Designing a nanobody against the CinA domain protein from Actinomycetes

Target, CinA domain protein: MSSEEIAEQIAGLATRVVADGTAQGFTVAVAESLTGGLLAAAITSVPGASNVFRGSVTAYATDIKASVLGVDADLLAREGAVHPEVARQMADGVRRLFGATVGLATTGVAGPTEQDGKPVGLVYVGYASSAREVASSAEELHLDGDREAIRAQAVLRALSLVFSRPDPEA
Starting nanobody: QVQLQESGGGLVQPGGSLRLSCAASGSISSIFDMGWYRQAPGKQRELVAAIFSGGSANYADSVKGRFTISRDNAKNTVYLQMNSLKPEDTAVYYCTALTLEDPIQYWGQGTQVTVSS

Backbone model:
Amino acid sequence: MSSEEIAEQIAGLATRVVADGTAQGFTVAVAESLTGGLLAAAITSVPGASNVFRGSVTAYATDIKASVLGVDADLLAREGAVHPEVARQMADGVRRLFGATVGLATTGVAGPTEQDGKPVGLVYVGYASSAREVASSAEELHLDGDREAIRAQAVLRALSLVFSRPDPEA
Amino acid sequence: QVQLQESGGGLVQPGGSLRLSCAASGSISSIFDMGWYRQAPGKQRELVAAIFSGGSANYADSVKGRFTISRDNAKNTVYLQMNSLKPEDTAVYYCTALTLEDPIQYWGQGTQVTVSS
Repeated sequence: MSSEEIAEQIAGLATRVVADGTAQGFTVAVAESLTGGLLAAAITSVPGASNVFRGSVTAYATDIKASVLGVDADLLAREGAVHPEVARQMADGVRRLFGATVGLATTGVAGPTEQDGKPVGLVYVGYASSAREVASSAEELHLDGDREAIRAQAVLRALSLVFSRPDPEA
Repeated sequence: QVQLQESGGGLVQPGGSLRLSCAASGSISSIFDMGWYRQAPGKQRELVAAIFSGGSANYADSVKGRFTISRDNAKNTVYLQMNSLKPEDTAVYYCTALTLEDPIQYWGQGTQVTVSS
């Protein structure tokens, strides 16, 4: 997928997140590591984002994931920041911090070099919701390309999780 | 103002196929993407597929490999080819179109798809 195609999809999905959140009454908060604020920027670029977007944390340093988002410090010490349970806890932590319906999280290795023995392109996107019995999850990604491409693909996949989330029972 | 007209819904047996069409008319020059949502009884409306002006497509995980969205730009028409249909695909399918500048999402009236033996 070209950089132009990724950017087009990001703009479209971010706009749909704001439209659906406004219509259905859900809100979103975002925790970012490798994407550095790009996911929040994608959402806030949409007119009307304030109806949906509650806020974000760029939790770039590992210890900030614990102190700000409540990620388990022993988990971080044992597994490092690039781990599915870390992504899940980041999403749940940011959701709680901002009082949002949905939390999204990104953590992973954008490159150019490995991190904590993890290869470039290994990314986890986290999802959490207050509306469900199964409240949170993480998805493992193996992304190709340079740093910019990996970060953009992570943004795109995190946005798409809003639409793939399981519905609560009526 | 944009008007969307869906067609192609109906009753089909599990494992069958349907092709939905959606024609856009009116003030269509600013349409950025078109797509399909579905809503099953008692469920929230979910995005099924979207196709962007550049031709790339995005799919819900539940339909990847079974559904294909395509667009005929000359006709301002989007298609959803639905293969290997399952009872859980039963829903009202809504065509949508999205503009970017003052973002507005337009909706069709919906077409029923029922997958039942």

Every structure here is a computed model, and every outcome comes from predicted interface quality, not from measured binding. Residues are numbered sequentially along each chain shown, not by an antibody scheme.

The first variant carried a single change, L98I, in the nanobody's CDR3. In the starting design, Leu98 lay against Gly12 and Thr15 on the target. Predicted affinity was higher, and Ile98 was carried forward into the running best. In the new model Ile98 rested on the target's Arg16 instead. Nearby, the hydrogen bond from binder Ser56 moved from Gln9 to Glu8, while Gln105 lost its hydrogen bond to Arg16 and Phe32 its packing on Glu8. The two side chains are alike in size and greasiness, and these contacts do not explain the gain.

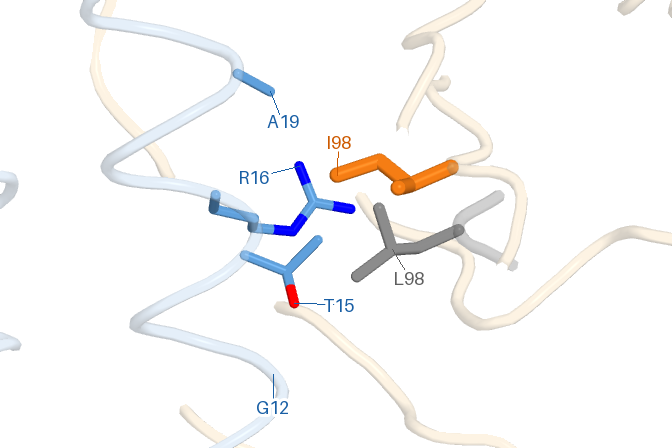
L98I with target residues Gly12, Thr15, Arg16 and Ala19; the old side chain is gray, the new one orange and the target's residues blue. Each close-up shows one of several predicted models, with close polar atoms joined by dashes; a bond that most other predictions lack is treated as absent in the text.

The next variant made three changes to the running best: F32H in CDR1, N58Y in CDR2 and P103S in CDR3. Phe32 had packed on the target's Gly12; Asn58 had hydrogen-bonded to Gln9 and rested on Leu13; Pro103 had sat against Thr15 and Pro47. Together the changes were predicted to be beneficial, and all three were kept. His32 made only light contact with Glu8 and Gly12, Tyr58 packed on Leu13 and Ser160, and the Ser103 side chain hydrogen-bonded to the backbone of Pro47. The broader aromatic surface of Tyr58 may suit Leu13, but this trial cannot divide the credit among the three.

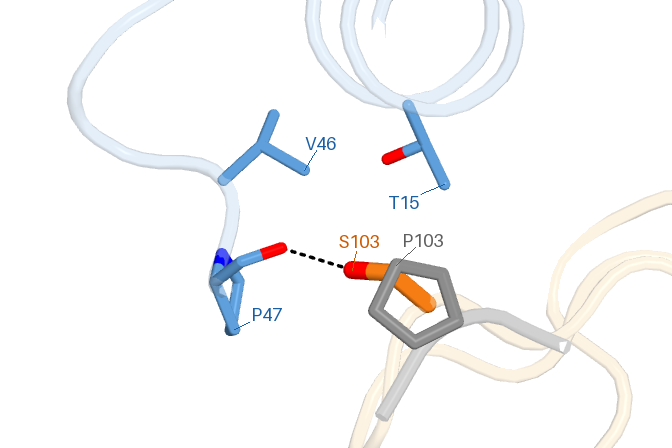
P103S with target residues Thr15, Val46 and Pro47.

Three further changes were then made to that design: G35I in CDR1, F52Y in CDR2 and T99N in CDR3. Gly35 had only grazed the target's Arg16, Phe52 had packed on Glu8, Gln9 and Gly12, and Thr99 had no lasting contact with the target. The calculation strongly disfavored the combination, so the running best stood. The model offered no dependable placement for the variant, which leaves its new contacts unreadable. One possible reason is bulk, since isoleucine adds a sizeable side chain where glycine has none.

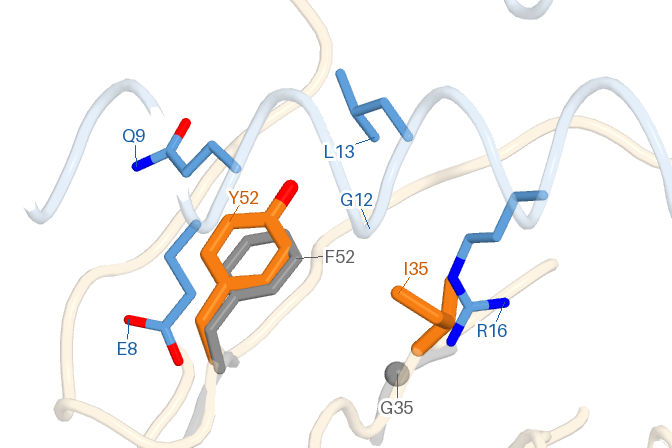
F52Y and G35I, laid onto the earlier design's pose, with target residues Glu8, Gln9, Gly12, Leu13 and Arg16.

The following variant combined D33V in CDR1 with F52L and G54V in CDR2. In the running best, Asp33 formed a salt bridge with the target's Arg16, Phe52 covered Glu8, Gln9 and Gly12, and the backbone of Gly54 hydrogen-bonded to Glu8. Predicted affinity was far lower, and none of the changes was adopted. Again the model did not settle on a trustworthy interface. Valine has no charge with which to answer Arg16, which probably hurt, although the other two changes may have contributed as much.

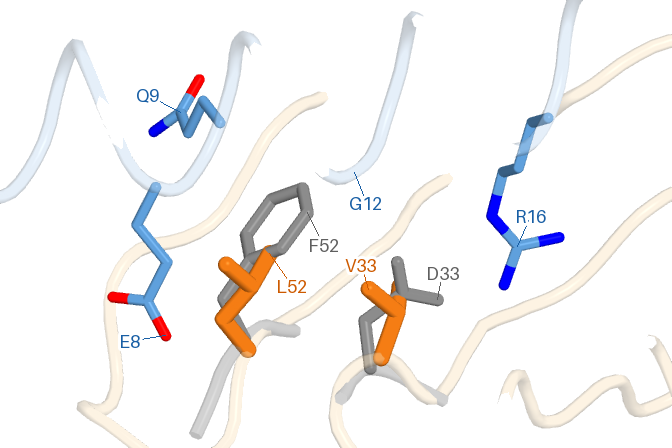
F52L and D33V, laid onto the earlier design's pose, with target residues Glu8, Gln9, Gly12 and Arg16.

G35T, F52K and S56Y came next as a set. Gly35 lightly touched the target's Arg16, Phe52 packed on Glu8, Gln9 and Gly12, and Ser56, also in CDR2, rested on Glu5. The set was predicted to be strongly deleterious, leaving the running best unchanged. No reliable arrangement of the new side chains emerged. Lysine could in principle attract the acidic Glu8, but it lacks the aromatic face that Phe52 offered, and that loss may have mattered more. The trial does not separate it from the other two changes.

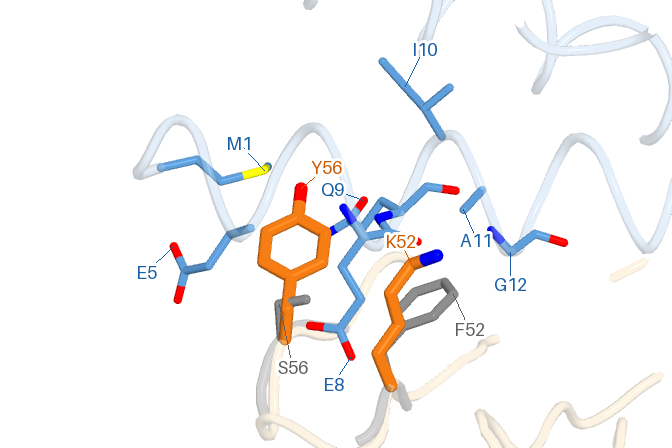
F52K and S56Y, laid onto the earlier design's pose, with target residues Met1, Glu5, Glu8, Gln9, Ile10, Ala11 and Gly12.

A single change, I98L, then put the original leucine back into CDR3 of the running best. Ile98 had been packing on the target's Thr15 and Arg16. The change was predicted to be neutral, and Ile98 was retained. Leu98 touched Gly12 as well as Thr15 and Arg16, and binder Tyr37 gained a hydrogen bond to Arg16, while Phe52 lost its packing on Gly12 and Gln105 its packing on Ala19. Two greasy side chains of the same size probably serve about equally well here.

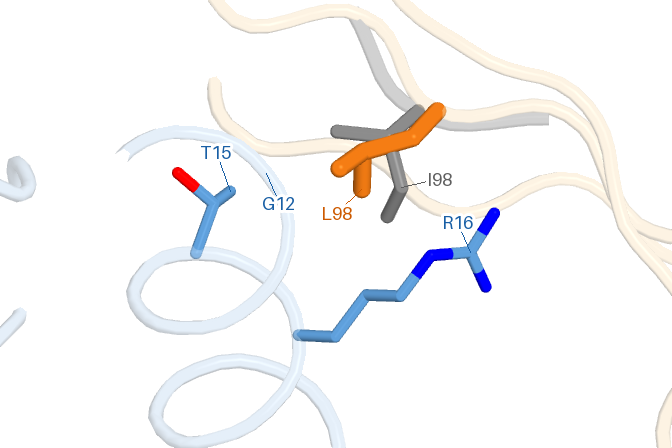
I98L with target residues Gly12, Thr15 and Arg16.

Another variant paired two CDR2 changes, S56Y and Y58F, with T96D in CDR3. Ser56 had rested on the target's Glu5, Tyr58 on Leu13 and Ser160, and Thr96 had hydrogen-bonded to Arg16. Predicted affinity was far lower, and the running best was kept. Asp96 did form a salt bridge with Arg16, Tyr56 spread over Met1, Glu5 and Gln9, and Phe58 moved onto Ser160 and Phe163. However, Phe52 lost its packing on Glu8, and the backbone hydrogen bonds from Ser53 to Glu8 and from Ala57 to Gln9 disappeared. The larger Tyr56 may have disturbed its CDR2 neighbors, though the combination does not prove it.

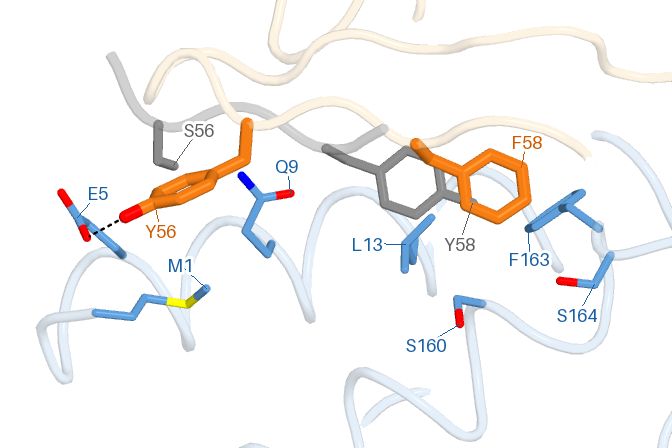
Y58F and S56Y with target residues Met1, Glu5, Gln9, Leu13, Ser160, Phe163 and Ser164.

H32G in CDR1 was next combined with E101F and S103T in CDR3. His32 had made slight contact with the target's Glu8 and Gly12, Glu101 had no stable contact, and the Ser103 side chain had hydrogen-bonded to the backbone of Pro47. The calculation strongly disfavored this variant, and its changes were dropped. With no dependable pose to inspect, the contacts cannot say why. Threonine keeps serine's hydroxyl group, so lost hydrogen-bonding ability at 103 is not an obvious culprit.

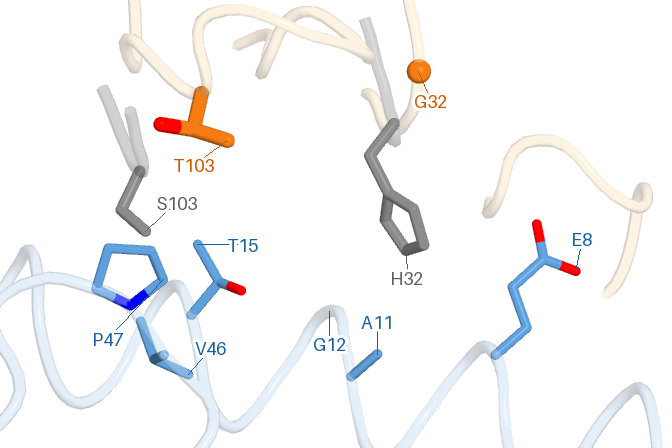
S103T and H32G, laid onto the earlier design's pose, with target residues Glu8, Ala11, Gly12, Thr15, Val46 and Pro47.

S56Y was then tried alone. In the running best this CDR2 serine packed on the target's Glu5. By itself the change was predicted to be strongly deleterious, so Ser56 remained. Tyr56 actually touched more of the target, lying against Glu4, Glu5 and Glu8, and Tyr37 gained a hydrogen bond to Arg16. Against that, the backbone hydrogen bond from Ser53 to Glu8 was lost. A likely reason is size: a bulky ring fits poorly where a small serine sat, and it faces several charged side chains.

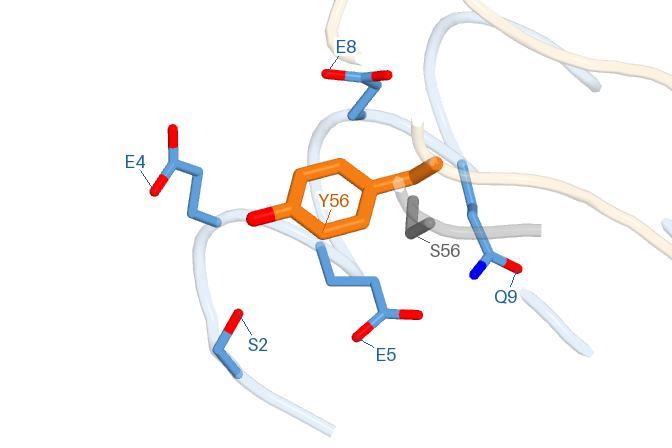
S56Y with target residues Ser2, Glu4, Glu5, Glu8 and Gln9.

The next variant brought M34D in CDR1 together with E101Y and Q105F in CDR3. Met34 only brushed the target's Arg16 and Glu101 touched nothing steadily, but Gln105 hydrogen-bonded to Arg16 and Asp20 and packed on Ala19. Predicted affinity was far lower, and the running best did not change. The whole pose shifted. Asp34 still made only slight contact with Arg16, Tyr101 lightly met Pro47, and Phe105 kept Ala19 but neither hydrogen bond. Phenylalanine's side chain cannot replace those polar contacts, which may be part of the cost; the shift makes any finer accounting unsafe.

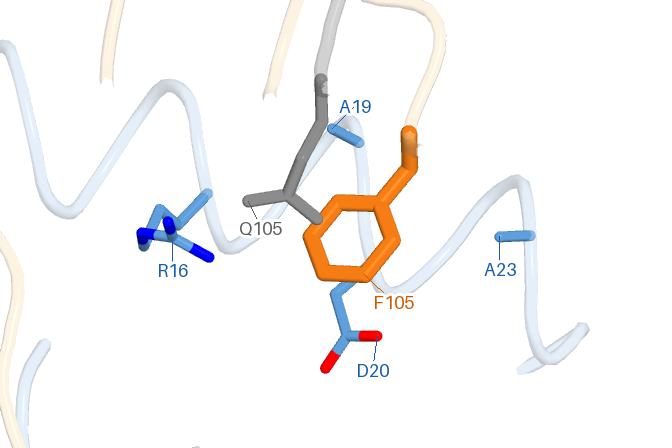
Q105F with target residues Arg16, Ala19, Asp20 and Ala23.

H32F, a lone change in CDR1, restored the starting residue at that position. His32 had made only light contact with the target's Glu8 and Gly12. The change was predicted to be deleterious, though not drastically so, and His32 stayed. Phe32 packed on Ala11 and Gly12, and Tyr37 picked up a hydrogen bond to Arg16. On contacts alone this looks like an improvement, so they do not explain the lower ranking.

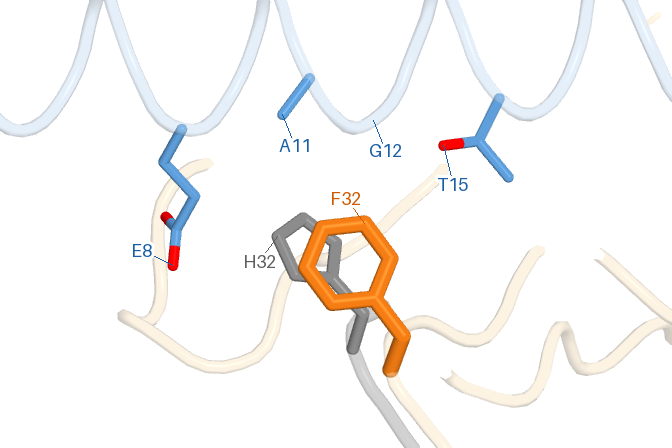
H32F with target residues Glu8, Ala11, Gly12 and Thr15.

F52L and S56D in CDR2 were then joined by I98R in CDR3. Phe52 covered the target's Glu8, Gln9 and Gly12, Ser56 rested on Glu5, and Ile98 packed on Thr15 and Arg16. This trio was strongly disfavored by the calculation, and the running best carried on unaltered. Its interface could not be modelled with confidence. Charge offers a plausible reason: Asp56 would bring a negative group toward Glu5, and Arg98 a positive one toward Arg16.

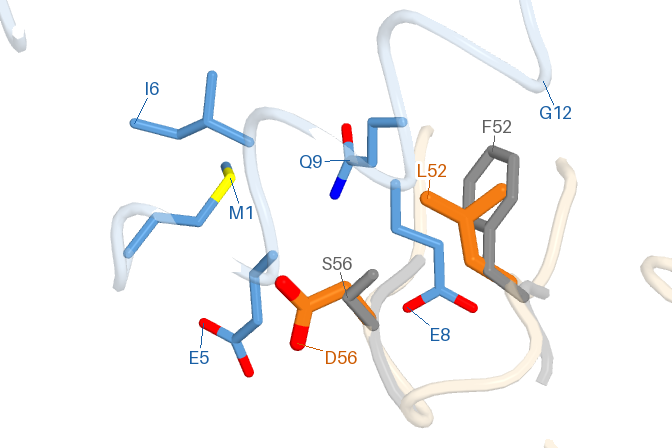
F52L and S56D, laid onto the earlier design's pose, with target residues Met1, Glu5, Ile6, Glu8, Gln9 and Gly12.

In the variant that followed, D33E altered CDR1 while S56I and Y58N altered CDR2. Asp33 held a salt bridge with the target's Arg16, Ser56 packed on Glu5, and Tyr58 lay on Leu13 and Ser160. Predicted affinity was far lower, and all three original residues were retained. No trustworthy set of new contacts was available. Glutamate preserves the charge of Asp33, so charge loss is not the issue there; putting greasy isoleucine beside Glu5 may be a poorer match, but the changes were not tested separately.

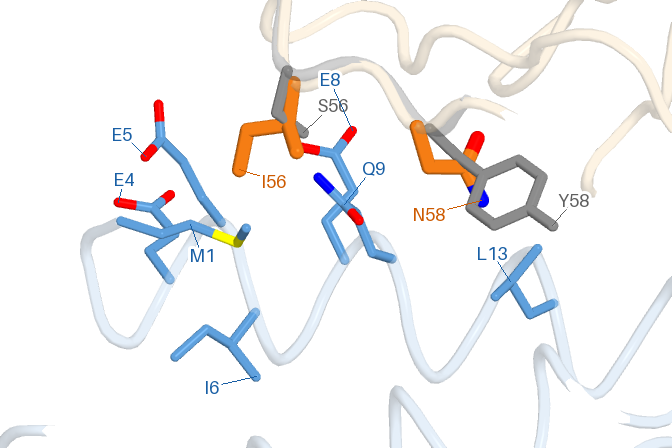
Y58N and S56I, laid onto the earlier design's pose, with target residues Met1, Glu4, Glu5, Ile6, Glu8, Gln9 and Leu13.

Another trio placed G35K in CDR1, F52Y in CDR2 and I98V in CDR3. Gly35 made slight contact with the target's Arg16, Phe52 packed on Glu8, Gln9 and Gly12, and Ile98 on Thr15 and Arg16. The combination was predicted to be strongly deleterious and was not carried forward. The computed pose was too uncertain to read. Lysine would add a positive charge near Arg16, a probable source of repulsion, though it need not account for the whole drop.

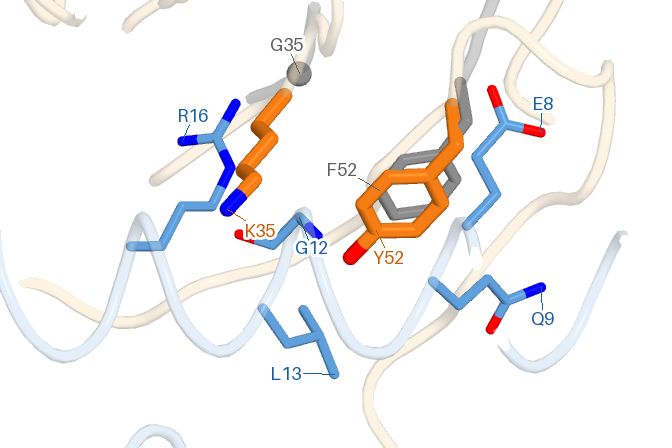
F52Y and G35K, laid onto the earlier design's pose, with target residues Glu8, Gln9, Gly12, Leu13 and Arg16.

T96E, I98L and T99N, all in CDR3, were introduced together. Thr96 hydrogen-bonded to the target's Arg16, Ile98 packed on Thr15 and Arg16, and Thr99 had no steady contact. The calculation favored this variant, and all three changes entered the running best. Glu96 formed a salt bridge with Arg16, Leu98 kept the contacts of Ile98, and Asn99 still met nothing steadily. Phe52 also reached Leu13 and Asp61 packed on Ser164, while Ser53 lost its backbone hydrogen bond to Glu8. The opposite charges of Glu96 and Arg16 are a likely contributor, but the three changes were not separated here.

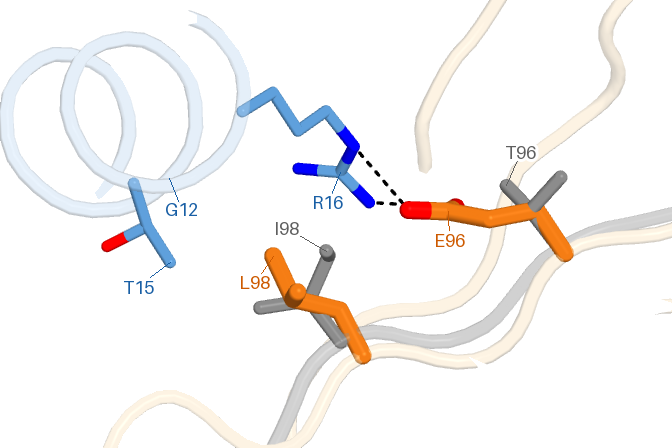
I98L and T96E with target residues Gly12, Thr15 and Arg16.

E96V next changed only that CDR3 glutamate, which was in a salt bridge with the target's Arg16. Predicted affinity was far lower, and Glu96 was kept. Val96 barely reached Arg16. Gln105 gained a hydrogen bond to Arg16, but Ser56 lost its hydrogen bond to Gln9 and Asp61 its packing on Ser164. The simplest inference is that an uncharged side chain cannot replace the attraction between Glu96 and Arg16.

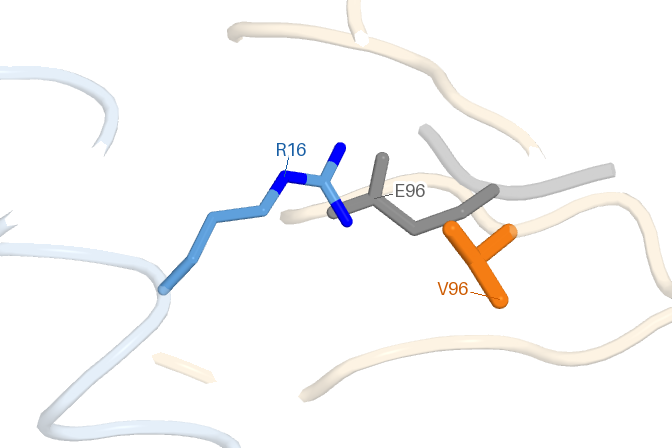
E96V with target residue Arg16.

G54S and A57S in CDR2 were combined with L98E in CDR3. The backbones of Gly54 and Ala57 hydrogen-bonded to the target's Glu8 and Gln9 respectively, and Leu98 packed on Thr15 and Arg16. The set was strongly disfavored by the calculation, leaving the running best as it was. Both backbone hydrogen bonds survived, Ser54 added a side-chain hydrogen bond to Glu8, and Glu98 formed a salt bridge with Arg16. Gln105, however, lost its hydrogen bond to Asp20, and Phe52 its packing on Leu13. Arg16 was already paired with Asp33 and Glu96, so a third acid may have added little in exchange for a greasy side chain.

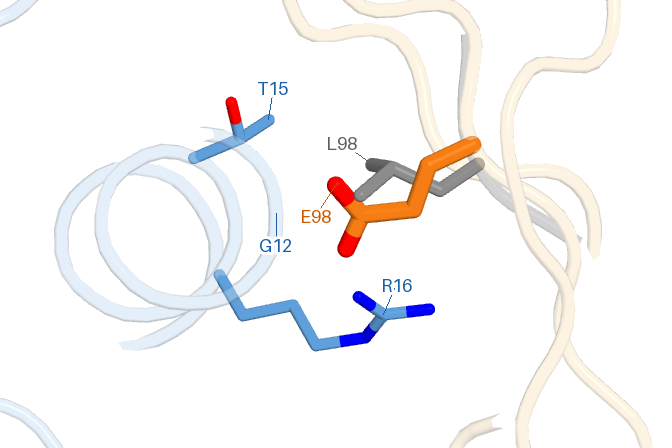
L98E with target residues Gly12, Thr15 and Arg16.

The overall best is therefore the variant that brought in T96E, I98L and T99N. Relative to the starting nanobody it carries F32H, N58Y, T96E, T99N and P103S, with leucine again at 98, and its predicted affinity is far higher than the start's.

Final nanobody: QVQLQESGGGLVQPGGSLRLSCAASGSISSIHDMGWYRQAPGKQRELVAAIFSGGSAYYADSVKGRFTISRDNAKNTVYLQMNSLKPEDTAVYYCEALNLEDSIQYWGQGTQVTVSS

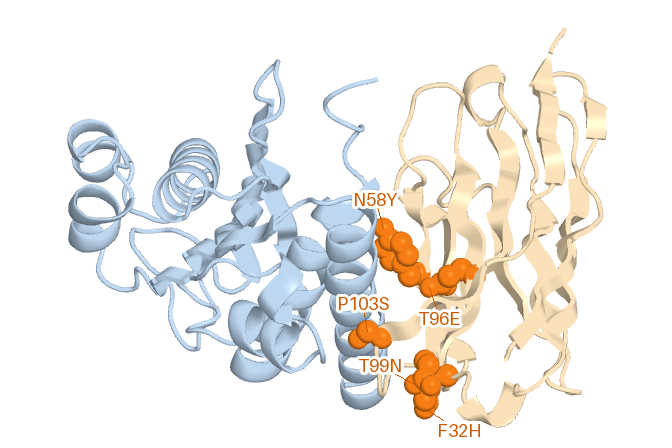
The whole final complex, with the target pale blue, the binder pale orange and the side chains that differ from the start shown as orange spheres.

What the predictions favor against this target is a binder that answers Arg16 with negative charge and covers the neighboring helix surface with well-sized greasy and aromatic groups. Glu96 has the clearest support, since valine alone there cost a great deal. Asp33 also pairs with Arg16, and both replacements tried, valine and glutamate, fell within strongly disfavored sets. At 98, leucine and isoleucine look interchangeable in the later design, while valine, arginine and glutamate appeared only in sets that ranked far lower.

In CDR2, Phe52 lies over Glu8, Gln9, Gly12 and Leu13, and no set replacing it with tyrosine, leucine or lysine was favored. Tyr58 suits Leu13 and Ser160, though its own share of the gain is unproven. Position 56 should stay small and polar: tyrosine alone was strongly disfavored, and aspartate and isoleucine fared no better in company. Histidine is preferred to phenylalanine at 32, for reasons the contacts do not show.

Ser103 and Gln105 supply polar contacts to Pro47's backbone and to Asp20, and are sensibly kept, although their replacements were tested only in groups. The same caution applies to Gly35, where every larger residue came with a change at Phe52. Above all, the predictions advise against bulk beside Glu5, against positive charge near Arg16, and against judging a change by the number of contacts it adds.